Engineer: The target is a bacterial four helix bundle protein, with this sequence: MDANEKHTEGFIPAHGGYRNLITFQKAEIIYDGTVFFCNRYFSRYDRTKEQMIQAARSGKQNIAEASMASATSKETEIKLTNVARASLEELLIDYEDFLRTNKLTRWDRNHRLSLRFDELNKTPNATYDTFKKAIEHEDAEISANVLRSLSKVNIYLLGQQIISLEKAFIKEGGLRERMMHARLQYRNKK

The starting minibinder is: SFEEAIERRIAGMNPKEAVEFLERVLDEVYEAYAGAPEDSEESEEYERQIAFLANKLFLYSIEAER

The predicted pose of the binder on its target:
């Protein structure tokens, strides 16, 4: 097997490689934060608590599964990445619902604290400890908006990941698809 | 350490003073960061300092708005 038959240039390790994905690391932070949030603000019998934790878990788990599928099926990788994104969209809505039904202010993108948090969220090598004081803040408005923002950014990053995968999938299409694509590009140069 | 020095400086400040101070420090670190070799130990140290400052700025900005 020559080097060109490798699926990545060393980016897909044999075991545990998804742990290096920024989207997985953020999903893990979101999961841990959601567990903390739900334990604090929902009764143990509240179905919303179970559903939020499951959405966060599904987001995290499907990112890992998509990464593990990348060596064998880009179609499956795209599908699982989309499932992860959809799960985090559900979670995002759950945090928005919490803010609205508790009459708390949702920070829009121009809110001063949103802008400040975005600076923090762009820094490298973030862990749960990076966000812990914000996630576990005594003020529910701060906690919910922080977890919402983490979810929203990860949804965006997964969207960019899907776009990149779809471009690679088109390029790796069958002979017919590659010939048809090349014909189109030739015609468009004129 | 950088973190300990910053903590000592802001300990006596009110939240608005801390935000103003931290903003100035953050600008200085970004300027130094821009001059550091890419993927160097120096640039990694500045990245860690920026992360620490961004965290403090977020938390103190919350308090400054109360």
């Amino acid at each position: 097997m020559d080097a060109n038959e490798k699926h990545t240039e060393g980016f897909i390790p044999a075991h545990g490689g998804y742990r290096n994905l920024i989207t997985f690391q953020k999903a893990e932070i979101i999961y841990d934060g959601t567990v903390f949030f739900c334990n604090r603000y929902f009764s143990r019998y509240d179905r919303t608590k179970e559903q939020m934790i499951q959405a966060a878990r599904s987001g995290k788990q499907n990112i890992a599964e998509a990464s593990m599928a990348s060596a064998t099926s880009k179609e499956t990788e795209i599908k699982l990445t989309n499932v992860a994104r959809a799960s985090l969209e559900e979670l995002l809505i759950d945090y928005e619902d919490f803010l609205r039904t508790n009459k708390l202010t949702r920070w829009d993108r121009n809110h001063r604290l949103s802008l400040r948090f975005d600076e923090l969220n762009k820094t490298p090598n973030a862990t749960y400890d990076t966000f812990k004081k914000a996630i576990e803040h005594e003020d529910a408005e701060i906690s919910a908006n922080v977890l919402r923002s983490l979810s929203k950014v990860n949804i965006y990053l997964l969207g960019q990941q899907i776009i990149s995968l779809e471009k690679a999938f088109i390029k790796e299409g069958g002979l017919r698809e590659r010939m048809m694509h090349a014909r189109l590009q030739y015609r468009n140069k004129k | 350490s950088f973190e300990e020095a910053i903590e000592r400086r802001i300990a006596g400040m009110n939240p608005k003073e801390a935000v103003e101070f931290l903003e100035r420090v953050l600008d200085e670190v970004y300027e130094a960061y821009a001059g550091a070799p890419e993927d160097s130990e120096e640039s990694e140290e500045y990245e860690r300092q920026i992360a620490f400052l961004a965290n403090k700025l977020f938390l103190y900005s919350i308090e400054a708005e109360r």

Analyst: Every structure and outcome here comes from computation, so the labels reflect predicted interfaces rather than measured affinities.

Engineer: The first mutant combines N14T and I62P. The binder's Asn14 is in a loop with no stable target contact, while Ile62, in its third helix, rests against the target's Leu113 and Ile142.

Analyst: The pair is predicted to be strongly deleterious, and no reliable binding pose emerges. Proline lacks the backbone NH that a helix needs, which makes I62P the likelier cause.

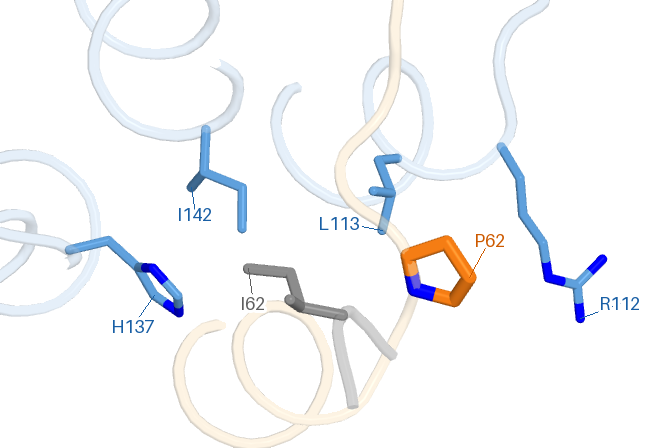
I62P overlaid on the baseline pose near Arg112, Leu113, His137 and Ile142, with the old side chain gray, the new one orange and target residues blue. Each close-up shows one of several predicted models, with close polar atoms joined by dashes; some don't hold up in repeat predictions, and the text doesn't count them.

Engineer: What about F58P with S61D, both in that helix? Phe58 nestles among the target's Trp107, Leu113, Arg116, Phe117, Leu120, Ala134 and Val146, and Ser61 hydrogen-bonds to Arg116.

Analyst: Strongly deleterious in the prediction, again without a credible pose. Proline probably both vacates a largely hydrophobic pocket and distorts the helix, obscuring any effect of the aspartate.

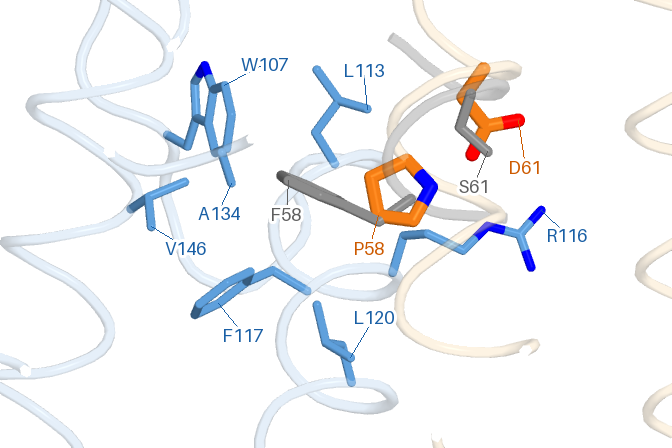
F58P and S61D overlaid on the baseline pose beside Trp107, Leu113, Arg116 and Phe117.

Engineer: Next, A51T and L59D, also in the third helix. Ala51 touches the target's Thr123, and Leu59 lies against its Lys133.

Analyst: This mutant is predicted to be deleterious. Both contacts persist, and Asp59 even adds a salt bridge to Lys133. Threonine and aspartate suit a helix less well than alanine and leucine, which may outweigh that gain.

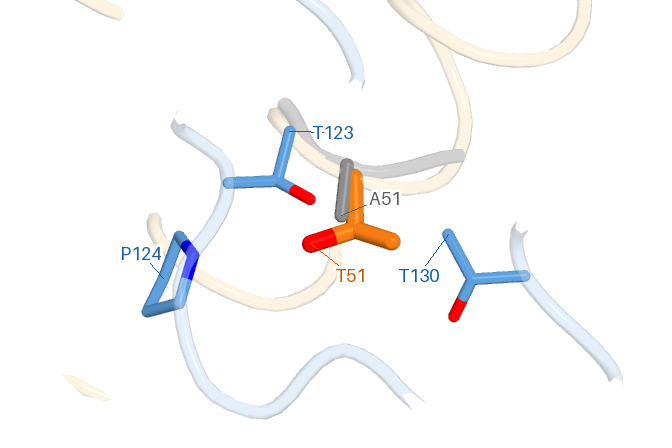
A51T beside the target's Thr123, Pro124 and Thr130.

Engineer: And S61P with I62K? These replace the serine bonded to the target's Arg116 and the isoleucine against Leu113 and Ile142.

Analyst: They are predicted to be highly deleterious, leaving the binder's placement uncertain. Proline may break the helix, and lysine brings charge to a nonpolar patch. Either could be enough.

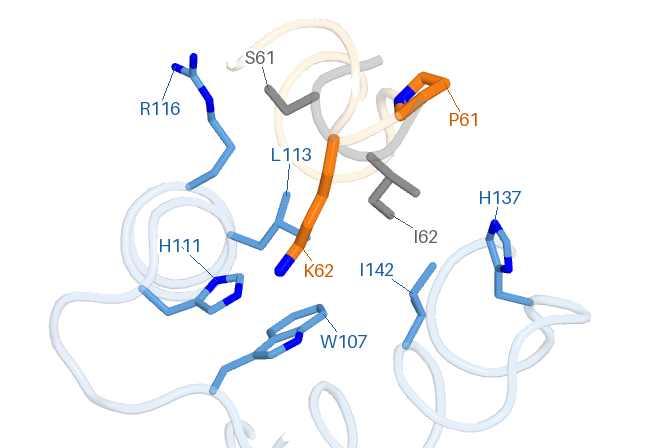
S61P and I62K overlaid on the baseline pose near Leu113, Arg116, His137 and Ile142.

Engineer: How do E23M and L57V fare? Glu23, in the binder's second helix, forms a salt bridge with the target's Arg116, and Leu57 leans on that same arginine.

Analyst: The predicted effect is deleterious. Both replacements only graze Arg116. Elsewhere, binder Tyr33, Glu47 and Phe58 gain contacts with Pro124, Asn125 and Ile142 respectively, while Ala51 loses Thr123. Those gains apparently cannot make up for loosening the hold on the arginine.

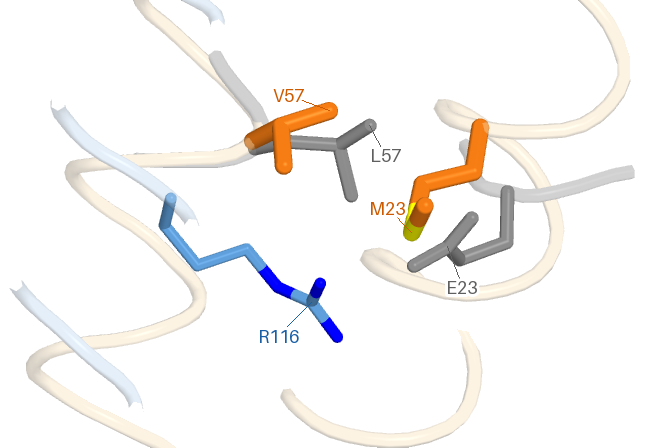
E23M and L57V around the target's Arg116.

Engineer: Take A32K and N55L. Ala32, in the second helix, has no lasting target contact. Asn55, in the third, hydrogen-bonds to the backbone of the target's Thr130.

Analyst: Together they are predicted to be beneficial, and this mutant becomes the baseline. Leu55 trades the hydrogen bond for packing against Leu120, Phe58 reaches Ile142, and Lys32 stays off the interface. A larger hydrophobic contact plausibly explains the gain, though neither substitution appears alone.

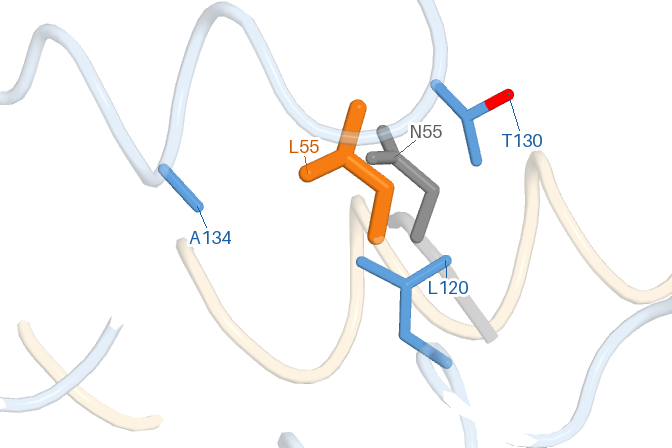
N55L near the target's Leu120, Thr130 and Ala134.

Engineer: On that baseline, what do L26F and A51V do? Leu26, in the second helix, just brushes the target's Glu119, and Ala51 sits against Thr123.

Analyst: They are predicted to be strongly deleterious. Phe26 makes no stable target contact and Val51 still meets Thr123, so the contacts explain little. Like threonine, valine branches close to the backbone and may fit poorly at 51. The phenylalanine could also disturb the binder's own packing.

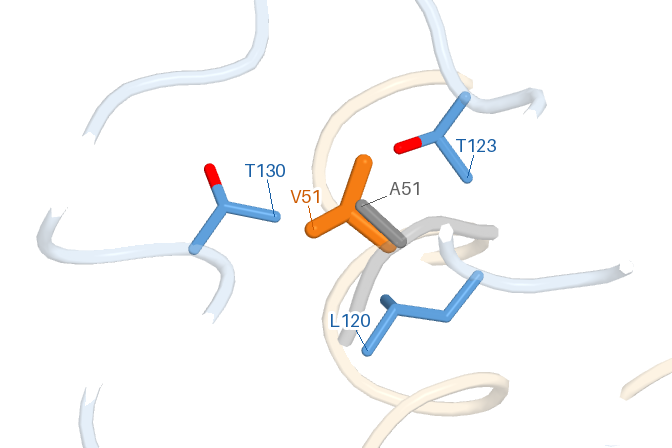
A51V beside the target's Leu120, Thr123 and Thr130.

Engineer: Consider I50H with F58L. Ile50, in the third helix, skims the target's Thr123, while Phe58 occupies the hydrophobic pocket.

Analyst: A strongly deleterious combination, by prediction. His50 packs against and hydrogen-bonds to Glu119, and binder Glu23 adds packing with Arg116. But Leu58 keeps only Trp107, Leu113 and Arg116, losing Phe117, Ala134, Ile142 and Val146. Leucine seems too small to fill the pocket.

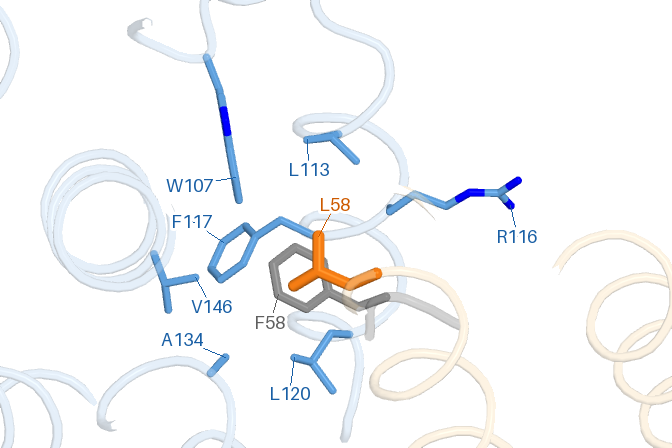
F58L among the target's Trp107, Leu113, Phe117, Ala134 and Val146.

Engineer: What of E47D and F58V? Glu47, early in the third helix, rests on the target's Pro124, and Phe58 is the ring in the pocket.

Analyst: These are predicted to be severely deleterious, with no dependable pose. Valine has even less reach than leucine, so an underfilled pocket is a reasonable suspect, although shortening residue 47 may contribute.

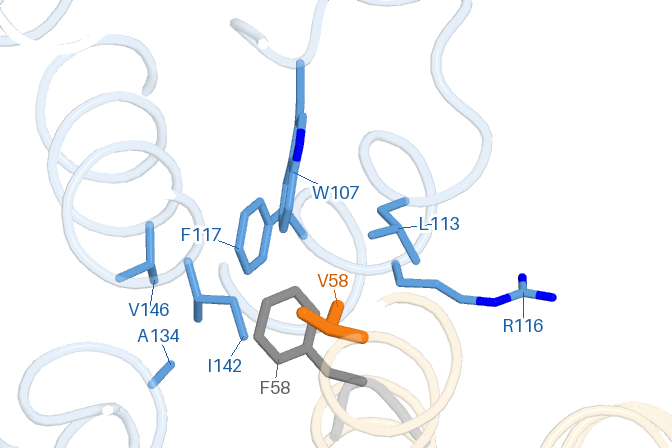
F58V with the target's Trp107, Leu113, Phe117, Ile142 and Val146.

Engineer: Suppose F58L comes with A54Q. Ala54 lies one turn from the pocket-filling Phe58, against the target's Glu119 and Leu120.

Analyst: That too is predicted to be strongly deleterious, and the complex has no convincing arrangement. Losing the ring is the recurring feature, so glutamine's share remains unclear.

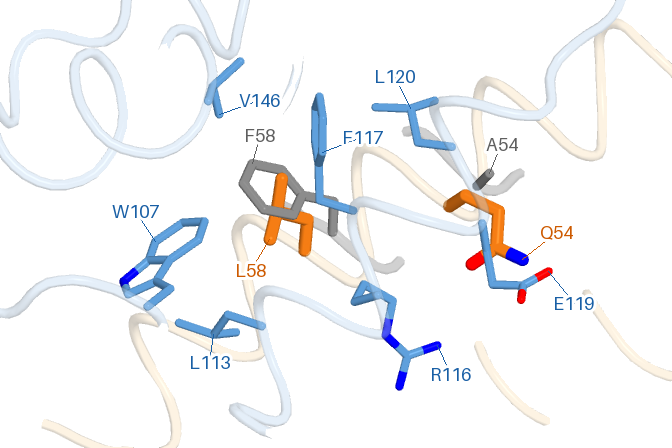
F58L and A54Q near the target's Trp107, Phe117, Glu119 and Leu120.

Engineer: Now K16D and I62A. Lys16, at the start of the second helix, has no persistent target contact. Ile62 touches the target's Leu113, His137 and Ile142.

Analyst: The pair is predicted to be beneficial and joins A32K and N55L in the baseline. Ala62 touches only Leu113 and Asp16 stays clear of the target, so added contact at these positions cannot explain it. Alanine favors helices and may ease crowding, while aspartate can stabilize a helix's amino end. Either might be responsible.

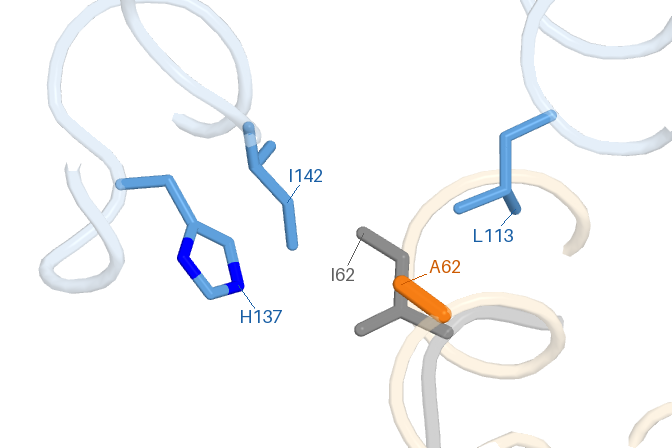
I62A beside the target's Leu113, His137 and Ile142.

Engineer: How about A54Y with S61D? Ala54 contacts the target's Leu120. Ser61 hydrogen-bonds to Arg116 and has a backbone hydrogen bond with Arg112.

Analyst: The prediction is deleterious. Tyr54 covers Glu119 and Leu120, Asp61 forms salt bridges with both arginines, and binder Leu55 picks up Lys133, whose close approach to binder Lys56 disappears. However, binder Glu65 loses its packing and salt bridge with Arg112. Asp61 may be taking over an existing partner more than adding one.

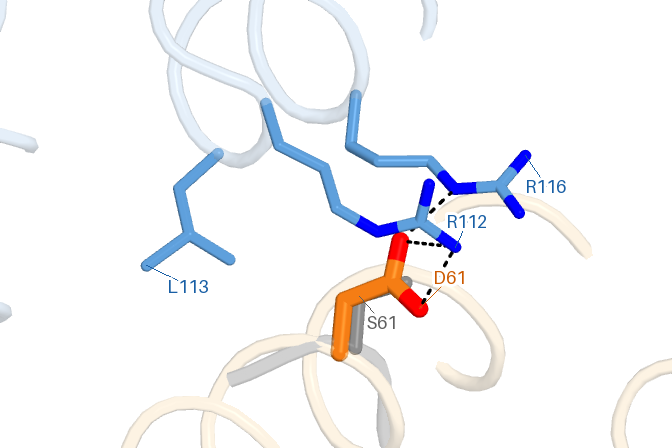
S61D with the target's Arg112, Leu113 and Arg116.

Engineer: And A54Y with L57E? The alanine meets the target's Leu120, and the leucine lies along Arg116.

Analyst: This is also predicted to be deleterious. Tyr54 again covers Glu119 and Leu120, and Glu57 keeps the packing while adding a salt bridge to Arg116. The contacts show no obvious loss. Perhaps leucine suits the arginine's nonpolar stem better, particularly with binder Glu23 already supplying a charge.

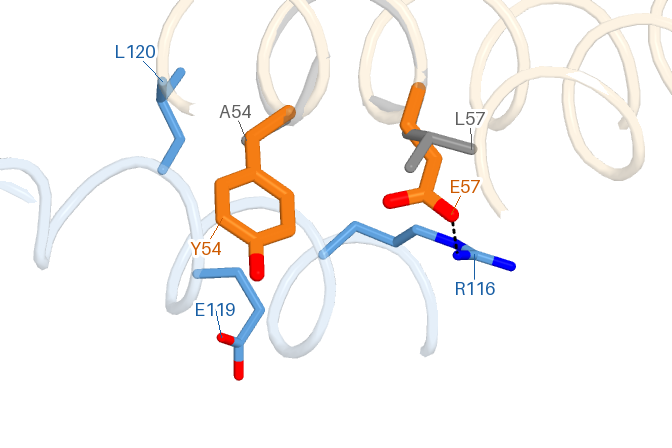
A54Y and L57E near the target's Arg116, Glu119 and Leu120.

Engineer: What if A54Y, at the Leu120 contact, accompanies E65M? Glu65, near the end of the third helix, touches the target's Arg112 and Leu113 and forms a salt bridge with Arg112.

Analyst: This mutant is predicted to be neutral, so the baseline stands. Tyr54 contacts Glu119, Leu120 and Thr123, and Met65 lies against His111, Arg112 and Leu113. The wider packing may offset the lost salt bridge. Tyrosine can evidently be accommodated at 54, at least in this pairing.

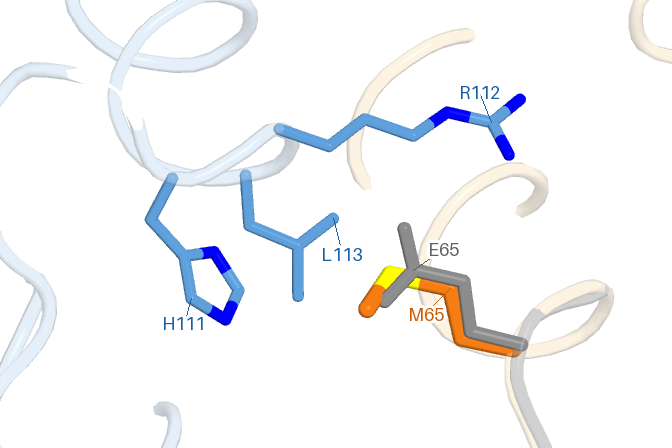
E65M near the target's His111, Arg112 and Leu113, with the baseline binder overlaid on the mutant's pose.

Engineer: Then A51G and S61D? Ala51 touches the target's Thr123, and Ser61 has its hydrogen bonds with Arg112 and Arg116.

Analyst: Their predicted effect is neutral, and neither is kept. Gly51 only brushes Leu120, Thr123 and Thr130, while Asp61 bridges both arginines. Binder Tyr33 and Glu47 gain Pro124 and Asn125 respectively, and Lys56 moves away from the like-charged Lys133. Glu65 loses its packing on Arg112 but keeps the salt bridge, which may help explain why aspartate is tolerated here.

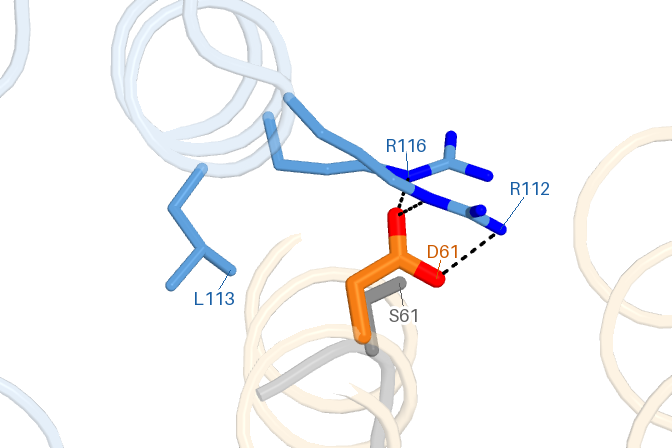
S61D beside the target's Arg112, Leu113 and Arg116.

Engineer: What happens with L57Q and F58P? Leu57 flanks the target's Arg116, and Phe58 sits in the pocket next to it.

Analyst: They are predicted to be strongly deleterious. The binder adopts a different pose, in which neither new residue holds a target contact. That fits the view that the ring anchors this helix, though the glutamine may add to the damage.

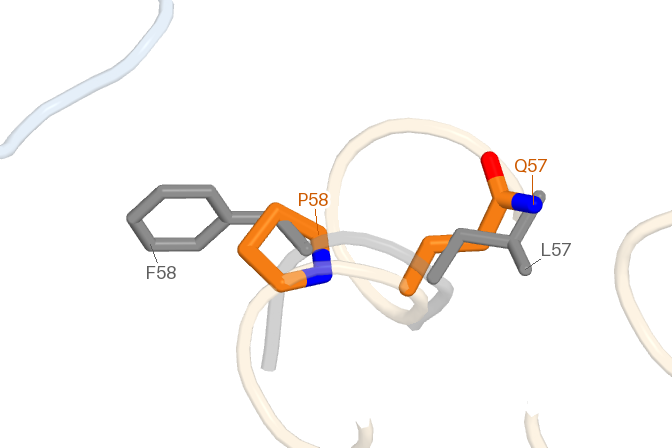
L57Q and F58P, with the baseline binder overlaid on the mutant's pose and no target residue near enough to draw.

Engineer: And L57E with S61D? Leu57 packs against the target's Arg116, while Ser61 hydrogen-bonds with both it and Arg112.

Analyst: The combination is predicted to be highly deleterious. Yet Glu57 forms a salt bridge with Arg116, and Asp61 bridges both arginines and touches Leu113. Acids one turn apart, with binder Glu23 and Glu65 nearby, probably repel each other and are costly to strip of water.

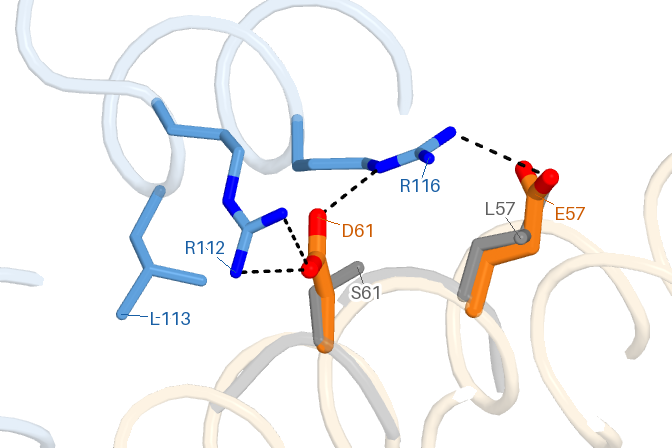
L57E and S61D around the target's Arg112, Leu113 and Arg116.

Engineer: Which design comes out best overall?

Analyst: The one carrying K16D, A32K, N55L and I62A, whose confidently modelled interface is predicted to be far better than the starting one: SFEEAIERRIAGMNPDEAVEFLERVLDEVYEKYAGAPEDSEESEEYERQIAFLALKLFLYSAEAER

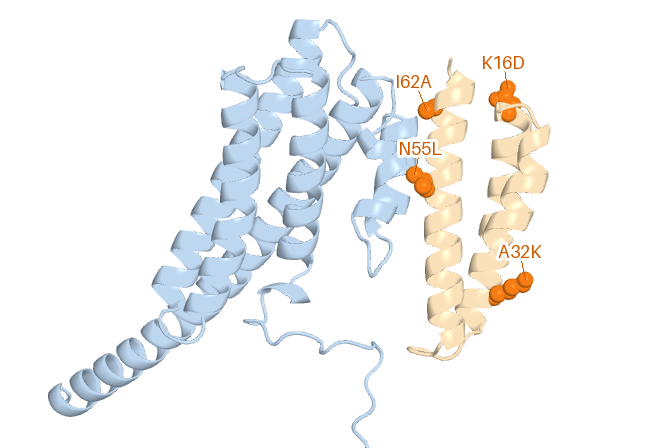
The final complex, with the target pale blue, the binder pale orange and side chains that differ from the start as orange spheres.

Engineer: So what does this target want from a binder?

Analyst: The predictions favor an unbroken third helix that places Phe58 in the pocket lined by the target's Trp107, Leu113, Phe117, Ala134, Ile142 and Val146. Around it they favor leucine at 55 against Leu120, leucine at 57 along Arg116, and small residues at 51 and 62. Alanine suffices at 54.

At the edges, the favored design pairs binder Glu23 and Ser61 with Arg116, Glu65 with Arg112, and Arg66 with Glu138 and Asp139, although nonpolar packing may serve at 65.

The predictions argue against proline in this helix, smaller side chains at 58, threonine or valine at 51, and acids crowded around the arginines. Since all substitutions come in pairs, these individual preferences are inferences, but no mutant that adds a salt bridge at a substituted position is predicted to beat its baseline.